Interviewer: Which surface of gamma-glutamylcyclotransferase, here from Pseudomonadota, does this 90-residue minibinder cover? Here are the two chains.
Target sequence: MTAPDLFFGYGSLVNRASHDFRAHGPAVLTGWRRMWRRSPLRPAAFLSVEPCPGVSIHGLLAEVPNGDWRALDTREGAYQRIEASAAIVPALGPVALYVMGRETSEAPSHAHPVLLSYLDVVMTGFLDLMGAAGPAHFAETTVGWDSGPIKDDRAAPLYARASAATEAGRAASDALLARLGVAALT
Starting binder sequence: MKLKVPKRPPSSKEILKEFRKEILEAYKVIYKSTYRLFRRQGVSKKKAKEYARQAAFASLKNAVKSSKNSKELLKLLKSLKKQYERLLKV

The predicted pose of the binder on its target:
């Protein structure tokens, strides 16, 4: 048997119900933070990460199916794959990270907003990963909240995997946005 | 990392004293958060402590290396890591 190829999930991947990847275990990405970014290849904004000394983010390692990096890179076409093993705890060998950099993306806007249905999926995942501490950890380690309103799409979700969200996740989103003073608009 | 700024320029020794308190607190916060993550996810107490030490050190080493007083602060961080490893071993 060979060790699986791994990549680090920091957003919706943390919600195991949102995907078919095999979870390998919890991990910490040291010296990085999350940020909201919009790729020109997508109509909405999603999560990325950037170097941020002194900040660490919790997430989940996932296995690359059959070691097929080409298929995974195609699936993550709005992102660039980088080597992140040195920043990962625990040390498990090679770990990849998918990044949407500032030079290849833009801040969220009214035209290309963060989707509330997506945030709900992410909050559901962090509740599972970390319990009640999860949403606070996410809020404290994510930037880009103030570049535009969040689109409240709950009545007709635009995010394909919105069904992975729970009522607890939606409540966590509501509480997080209220704390941050961020509006969600239809 | 937040530090209080005194009314007059501090000496190198005073700078390190102010940073020691902040670095120790940040270490504790990262350690506890990481420990709880791994324990909730079924990792043994021994391994979770090991991973928490690793994550706290790595996170603060990166911040220390990017600061203006990196050499002196790195020595301090290594001392705190060593002290914490002794206190937190079981």
């Amino acid at each position: 048997m060979t060790a699986p190829d791994l990549f680090f999930g920091y957003g919706s991947l943390v919600n195991r119900a949102s995907h078919d990847f095999r979870a390998h275990g919890p991990a910490v990405l040291t010296g990085w933070r999350r940020m909201w970014r919009r790729s020109p290849l997508r109509p909405a904004a999603f999560l990325s990460v950037e170097p941020c000394p002194g900040v660490s983010i919790h997430g989940l390692l996932a296995e690359v199916p059959n070691g097929d990096w080409r298929a995974l890179d195609t699936r993550e076409g709005a992102y660039q794959r980088i080597e992140a093993s040195a920043a990962i705890v625990p040390a498990l060998g090679p770990v990849a990270l998918y990044v949407m950099g500032r030079e290849t993306s833009e801040a969220p806007s009214h035209a290309h907003p963060v989707l509330l249905s997506y945030l709900d999926v992410v909050m559901t995942g962090f509740l599972d990963l970390m319990g009640a501490a999860g949403p606070a950890h996410f809020a404290e380690t994510t930037v880009g909240w103030d570049s535009g309103p969040i689109k409240d799409d709950r009545a007709a979700p635009l995010y394909a995997r919105a069904s992975a969200a729970t009522e607890a996740g939606r409540a966590a989103s509501d509480a997080l946005l209220a704390r941050l003073g961020v509006a969600a608009l239809t | 990392m937040k530090l209080k700024v005194p009314k007059r320029p501090p000496s190198s020794k005073e700078i390190l004293k102010e940073f020691r308190k902040e670095i120790l607190e940040a270490y504790k916060v990262i350690y506890k958060s990481t420990y709880r993550l791994f324990r909730r996810q079924g990792v043994s107490k021994k391994k979770a402590k090991e991973y928490a030490r690793q994550a706290a050190f790595a996170s603060l080493k990166n911040a220390v290396k990017s600061s203006k007083n990196s050499k002196e602060l790195l020595k301090l961080l290594k001392s705190l890591k060593k002290q914490y490893e002794r206190l937190l071993k079981v």

Designer: A mostly greasy one, built from strands, loops and helices. Pro26, Val28, Val89 and Pro90 form one patch, Leu129 and Met130 another, and Pro53 sits in a loop nearby. Polar features lie between them: His58, Ser56, exposed backbone, and Glu140 on a helix. The binder's helices 1 and 2 supply most of the starting contacts. Every structure here is a model's prediction, and "better" or "worse" reflects how that model scores the interface, not a laboratory measurement.

Interviewer: First trial. Claim: the Phe38→Thr, Ser59→Glu, Ala63→Ser variant is a better binder than the template. Agree or disagree?

Designer: Disagree; it is predicted to bind far worse, so the template stays. On helix 1, Phe38 packs against the target's Pro26, Val28 and Pro90. On helix 2, Ser59 hydrogen-bonds to Ser56 and, backbone to backbone, to Gly54, while Ala63 touches Pro53. With all three changed, the model can't place the binder reliably. Swapping a large aromatic for small, polar Thr probably hurts, but the trial doesn't separate the three.

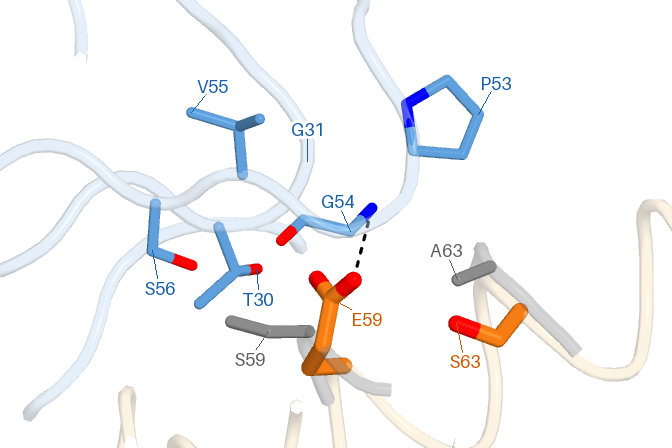
Ser59→Glu and Ala63→Ser beside target residues Thr30, Pro53, Gly54 and Ser56, with old side chains gray, new ones orange and the target blue. Each close-up shows one of several predicted models, with close polar atoms joined by dashes; the text follows the consensus of the predictions, so the two can differ.

Interviewer: Next, Arg40→Asn with Asn62→Trp. Is the variant expected to keep, gain or lose binding?

Designer: Likely to keep it; the prediction is about level, and the template is unchanged. Arg40, on helix 1, hydrogen-bonds to the backbone of Leu127 and Asp128 and packs on Met130 and Gly131. Asn40 bonds to the backbone of Asp128 and Leu129 and still touches Met130. On helix 2, Trp62 adds Gly31 to the Pro53 contact that Asn62 had. Asn is shorter but still polar, which may be why the backbone bonding survives.

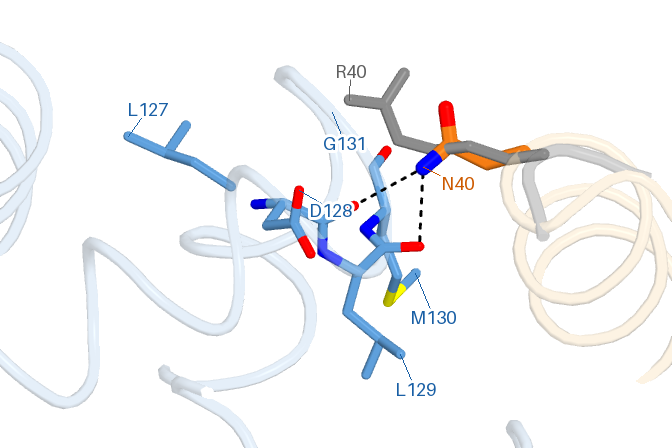
Arg40→Asn beside target residues Leu127, Asp128, Leu129 and Met130.

Interviewer: Before I put Phe38→Ala and Ala55→Phe on the order sheet, tell me: do they hurt binding?

Designer: Yes, predicted binding suffers badly, and the template stands. Phe38 loses its ring, and with it the means to fill the space by Pro26, Val28 and Pro90. Ala55, on helix 2, sits against Val28 and Val89, where Phe is much bulkier. The model finds no dependable placement for the pair. Either the lost bulk or the added bulk could be responsible.

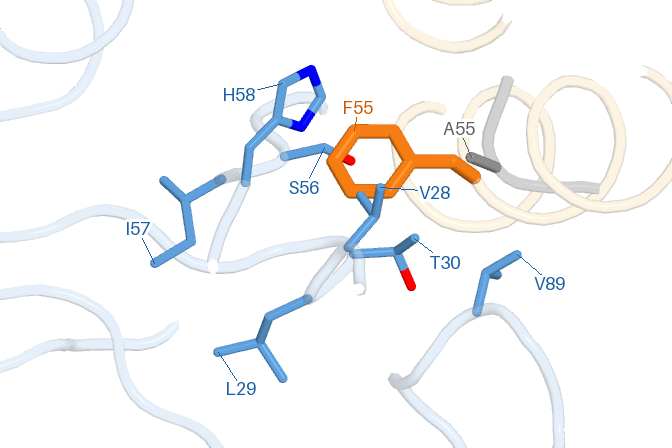
Ala55→Phe, laid onto the earlier design's pose, near target residues Val28, Thr30 and Val89.

Interviewer: If we swap in Ser33→Ala and Gln41→Met, does the binder hold on any differently?

Designer: Yes, it is predicted to lose hold by a wide margin, so nothing carries forward. Both residues are on helix 1. Ser33 hydrogen-bonds to His58; Gln41 bonds to the backbone of Leu129 and packs on Leu129 and Pro26. Neither Ala nor Met has a side chain that can replace those hydrogen bonds, a plausible reason the modelled complex falls apart, though the two losses can't be ranked.

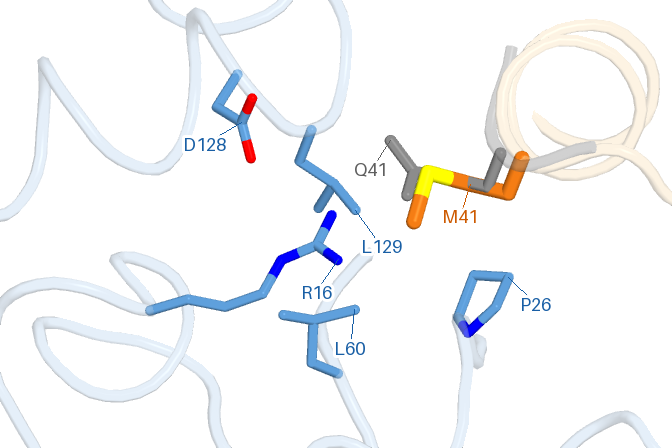
Gln41→Met beside target residues Pro26, Asp128 and Leu129.

Interviewer: Is the Gln41→Asn, Val90→Tyr variant worse at binding than the template?

Designer: No, it's predicted to be better, and it becomes the new template. Asn41 keeps the hydrogen bond to Leu129's backbone and the contact with Pro26, giving up only the packing on Leu129. Residue 90, in the loop at the binder's end, has no steady target contact as Val or as Tyr. The contacts therefore don't explain the gain.

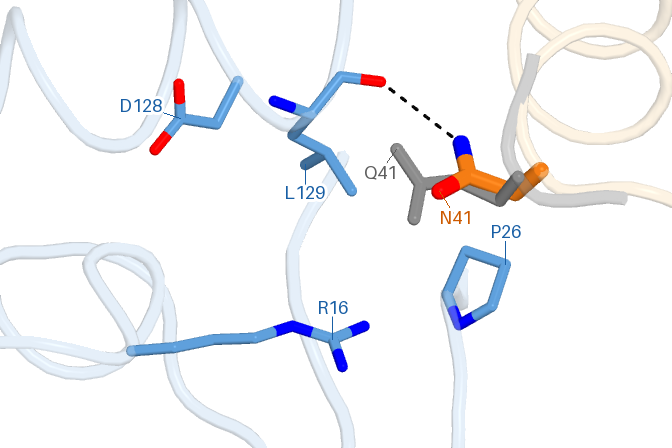
Gln41→Asn beside target residues Pro26, Asp128 and Leu129.

Interviewer: Could Arg40→Met with Ser59→Gln cost the binder some of its grip?

Designer: No, the grip is expected to stay about as before, and the template is kept. In this template Arg40 only packs on Met130, and Met40 does the same. Gln59 keeps the hydrogen bond to Ser56 and reaches Gly54's backbone with its side chain, where Ser59 used its own backbone. Elsewhere, Phe38 gains Ala27, while Ser33 loses its bond to His58 and Ala63 its contact with Pro53. These gains and losses may roughly cancel.

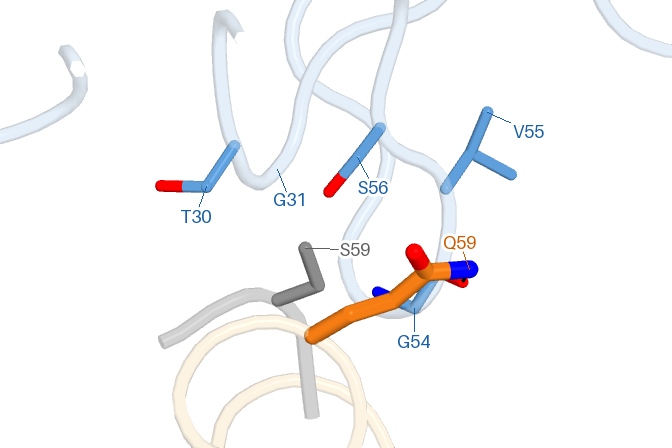
Ser59→Gln beside target residues Thr30, Gly54 and Ser56.

Interviewer: Claim: the Ala58→Thr, Leu60→Val variant binds better than the template. Agree?

Designer: Disagree; it is predicted to bind worse, and the template holds. Both positions are on helix 2. Thr58 still packs on Thr30, as Ala58 did. Leu60 only grazes Gly54, and the shorter Val60 doesn't reach it steadily. Around them, Phe38 loses Val28, Ser59 loses its backbone bond to Gly54, and Ala63 leaves Pro53, while Ala55 gains Val89 and Ser66 gains Pro53. That mixed picture doesn't clearly account for the drop.

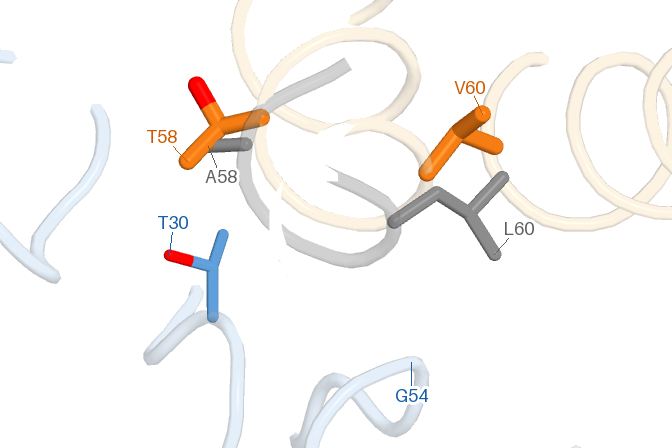
Ala58→Thr and Leu60→Val near target residues Thr30 and Gly54.

Interviewer: And Phe38→His with Tyr51→Ser: is the variant expected to keep, gain or lose binding?

Designer: Likely to lose it, and heavily; the template remains. Phe38 is on Pro26, Val28 and Pro90, and Tyr51, from helix 2, covers Val89 and Pro90. Both aromatic rings serve the same greasy patch. His is smaller and more polar than Phe, and Ser has almost no bulk, so the patch is probably left poorly covered. The model has no trustworthy pose to offer.

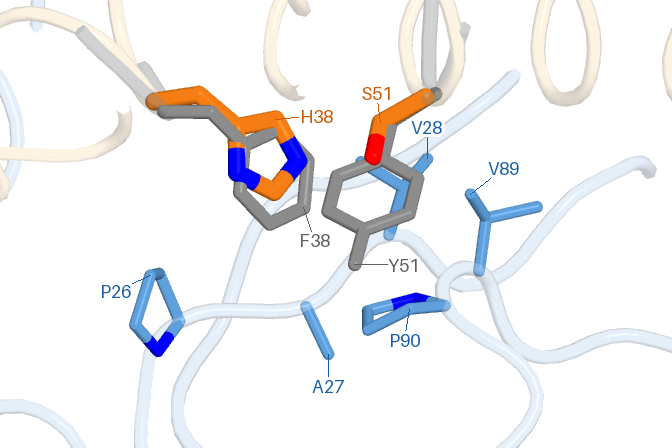
Phe38→His and Tyr51→Ser, laid onto the earlier design's pose, near target residues Pro26, Val28, Val89 and Pro90.

Interviewer: Does Phe38→His hurt binding when it comes with Arg40→Ser instead?

Designer: Yes, the computed loss is again large, and the template doesn't change. Arg40 packs on Met130, which Ser is too short to cover in the same way. But position 40 has already taken Asn and Met at little predicted cost, so suspicion falls more on His38, whose polar ring suits Pro26, Val28 and Pro90 less well. That remains an inference, since the two come together.

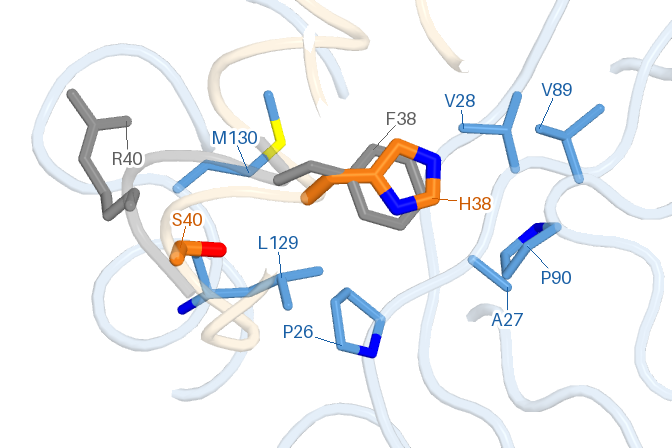
Phe38→His and Arg40→Ser, laid onto the earlier design's pose, near target residues Pro26, Val28, Pro90 and Met130.

Interviewer: If we swap in Ser59→Asp, Asn62→Gln and Leu76→Ile, does the binder hold on any differently?

Designer: Yes, it's predicted to hold on better, and this is the new template. Asp59 keeps the bond to Ser56 and packs on Thr30, but loses the backbone bond to Gly54. Gln62 hydrogen-bonds to Gly31's backbone, where Asn62 only grazed Pro53; its extra length may help. Ile76, on helix 3, packs on Pro53, which Leu76 did not do steadily. The whole pose shifts: Ser79 gains a bond to Gly54's backbone, while Ser33 loses His58. No single mutation can claim the gain.

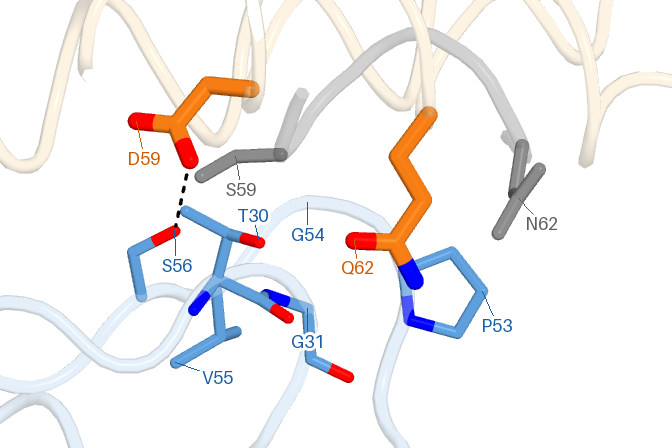
Ser59→Asp and Asn62→Gln beside target residues Thr30, Gly31, Pro53 and Ser56.

Interviewer: Is the Phe38→His, Ala58→Gln, Arg86→Glu variant worse than the template?

Designer: Yes, far worse by prediction, so the template stays put. Phe38 now packs on Pro26 and Pro90, and Ala58 lies lightly against Thr30 and Val89. Arg86, on helix 3, forms a salt bridge with the target's Glu140. Glu86 would put two negative charges together, a likely penalty on top of the lost Phe ring. With no reliable pose, the shares can't be divided.

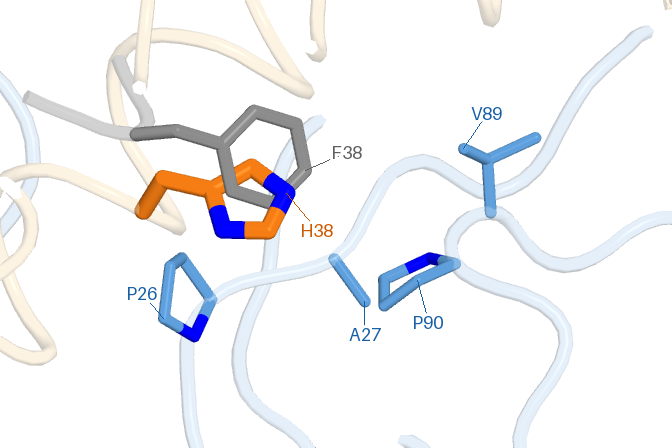
Phe38→His, laid onto the earlier design's pose, near target residues Pro26, Val89 and Pro90.

Interviewer: Could Leu37→Tyr and Gln54→Lys cost the binder some of its grip?

Designer: Yes, the grip is predicted to loosen greatly, and the template is retained. Yet Tyr37, on helix 1, gains contacts. Leu37 packs on Pro26, His58 and Leu129; Tyr37 adds Ala27, Val28 and Met130, plus hydrogen bonds to the backbone of Ala27 and Gly59. Lys54 stays on Val89, as Gln54 was. But the pose shifts, and Asp59 leaves Thr30, Ile76 leaves Pro53 and Ser79 loses Gly54. Perhaps the larger ring displaces the binder at their expense.

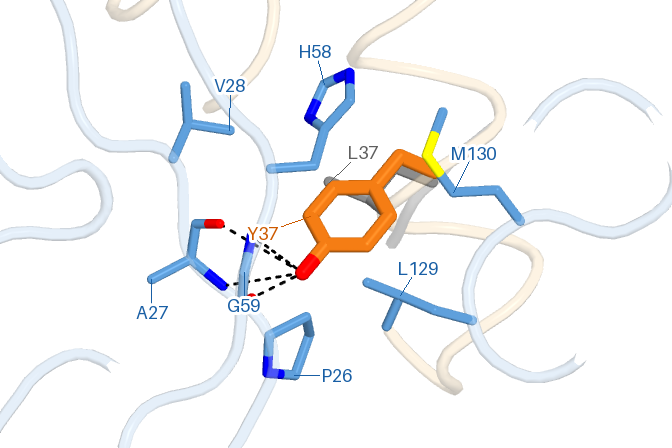
Leu37→Tyr beside target residues Pro26, Ala27, His58, Gly59 and Leu129.

Interviewer: Claim: Phe38→Ser with Ala55→Arg makes a better binder. Agree or disagree?

Designer: Disagree; much worse binding is predicted, and the template survives. Ser38 is too small and polar to stand in for Phe on Pro26 and Pro90. Arg55 brings length and positive charge to a spot where Ala55 sits snugly on Val89. Either could plausibly upset the fit, and the model settles on no convincing pose.

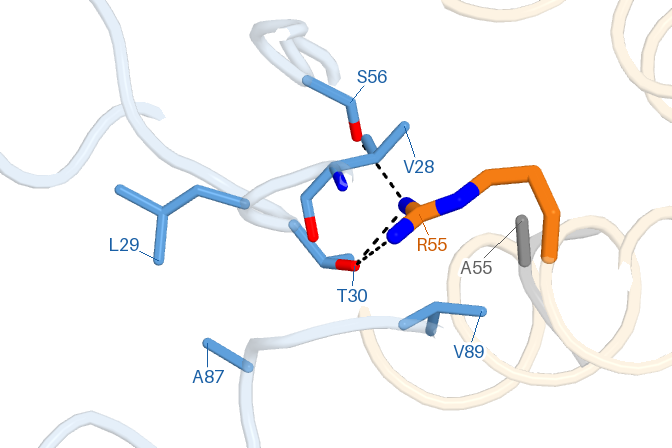
Ala55→Arg near target residues Val28, Thr30 and Val89.

Interviewer: What about Leu37→Arg and Ile76→Leu: keep, gain or lose?

Designer: Likely to lose, by a large margin; the template is untouched. Leu37 packs on Pro26, His58 and Leu129, and Ile76 on Pro53. Ile to Leu is a mild change of shape, whereas Arg brings a charge into a largely greasy contact, so Arg37 looks the likelier culprit. The trial doesn't prove it, and no firm pose remains to inspect.

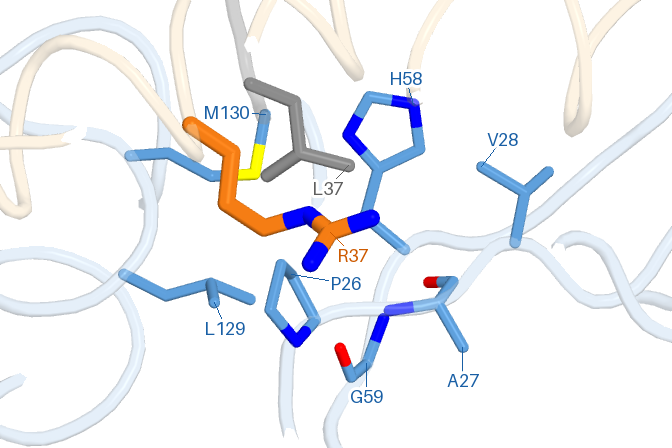
Leu37→Arg, laid onto the earlier design's pose, near target residues Pro26, His58 and Leu129.

Interviewer: Do Ile15→Glu and Tyr51→Ile hurt binding?

Designer: No, they're predicted to help, and the pair enters the template. Residue 15, on helix 1, has no steady target contact before or after. Ile51 packs on Pro90 just as Tyr51 did, so a greasy side chain without a ring serves there. Arg40 gains a bond to Leu129's backbone, but Leu37 loses Pro26 and Gln54 loses Val89. The contacts leave the improvement largely unexplained.

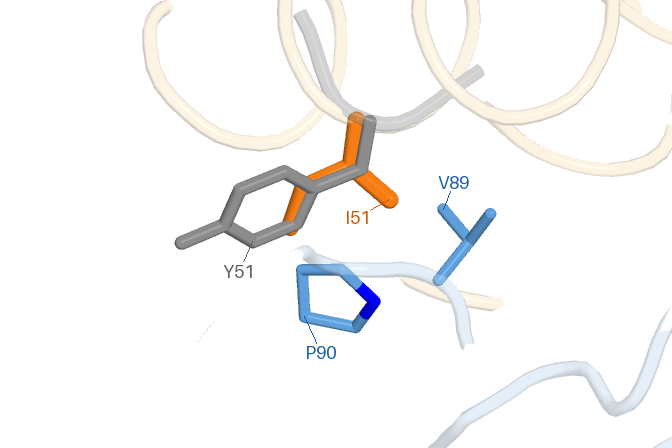
Tyr51→Ile beside target residues Val89 and Pro90.

Interviewer: With Asn41→Tyr and Tyr84→Ser, does the binder hold on any differently?

Designer: Not really; the prediction is about the same, and the template stays. Tyr41 gives up the bond to Leu129's backbone but packs on Pro26, His58, Leu129 and Met130 and hydrogen-bonds to His58. Tyr84, on helix 3, only brushes Val28, Ser56 and His58, and Ser84 touches nothing steadily. Leu37 also loses Leu129, and Phe38 trades Pro90 for Ala27 and Val28. The larger ring's new contacts may be offset by such losses.

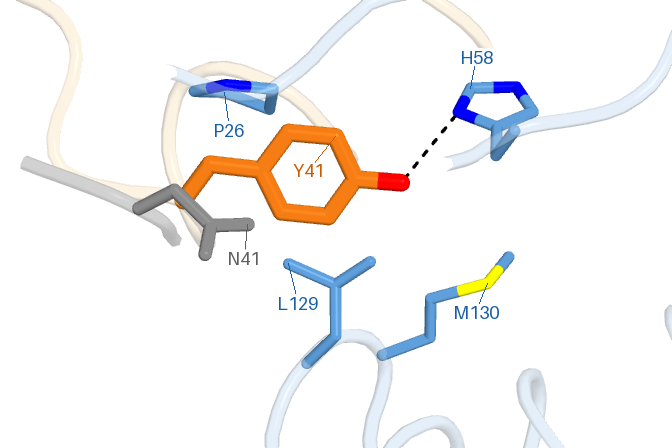
Asn41→Tyr beside target residues Pro26, His58, Leu129 and Met130.

Interviewer: Is the Leu37→Lys, Asn41→Gln variant worse than the template?

Designer: Yes, far worse as modelled, and the template is kept. Leu37 packs on His58 and Leu129; Asn41 touches Pro26 and bonds to Leu129's backbone. Gln41 worked in the starting design, so the charge of Lys37 against a greasy contact is the likelier problem, though the pair isn't separated. Again, the model gives no pose to rely on.

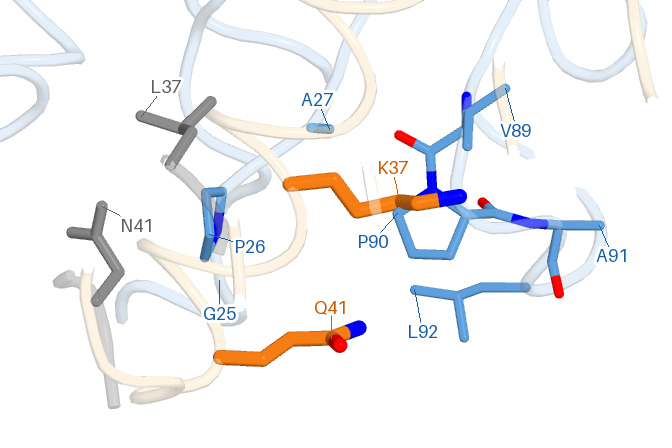
Leu37→Lys and Asn41→Gln, laid onto the earlier design's pose, near target residues Pro26, Ala27 and Pro90.

Interviewer: So which design comes out best overall?

Designer: The template carrying Ile15→Glu, Gln41→Asn, Tyr51→Ile, Ser59→Asp, Asn62→Gln, Leu76→Ile and Val90→Tyr. It is predicted to bind far better than the start, with a confident interface. Tyr90 now packs on Ala132, Ala133 and Ala136.
Final binder sequence: MKLKVPKRPPSSKEELKEFRKEILEAYKVIYKSTYRLFRRNGVSKKKAKEIARQAAFADLKQAVKSSKNSKELLKILKSLKKQYERLLKY

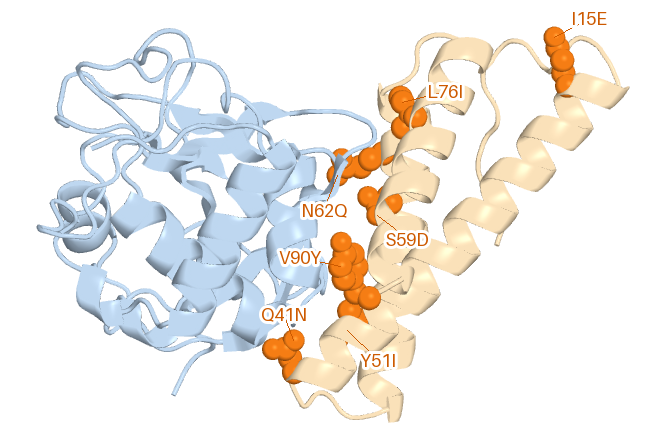
The whole final complex, target pale blue and binder pale orange, with the side chains that differ from the start as orange spheres.

Interviewer: What does this target want from a binder?

Designer: The predictions favor a greasy core with polar contacts around it. Position 38 wants Phe against Pro26 and Pro90: Thr, Ala, Ser and His all came with large predicted losses, though always alongside other mutations. Position 37 favors Leu; Tyr, Arg and Lys all fared far worse, also in company. Position 51 needs a greasy side chain on Pro90, and Ile suffices. Small Ala55 suits Val89, with the case against Phe and Arg clouded by changes at Phe38.

Polar positions are more forgiving. At 41, Asn, Gln and Tyr all appear workable, while Met failed only together with Ser33→Ala. At 40, Arg, Asn and Met come out similar. At 59, Ser, Gln and Asp can all bond to Ser56. On helix 3, Ile76 on Pro53, Ser79 on Gly54's backbone and Arg86 with Glu140 complete the modelled interface. What to avoid, then, is shrinking or polarizing position 38, putting charge at 37, and, more tentatively, placing a negative charge opposite Glu140.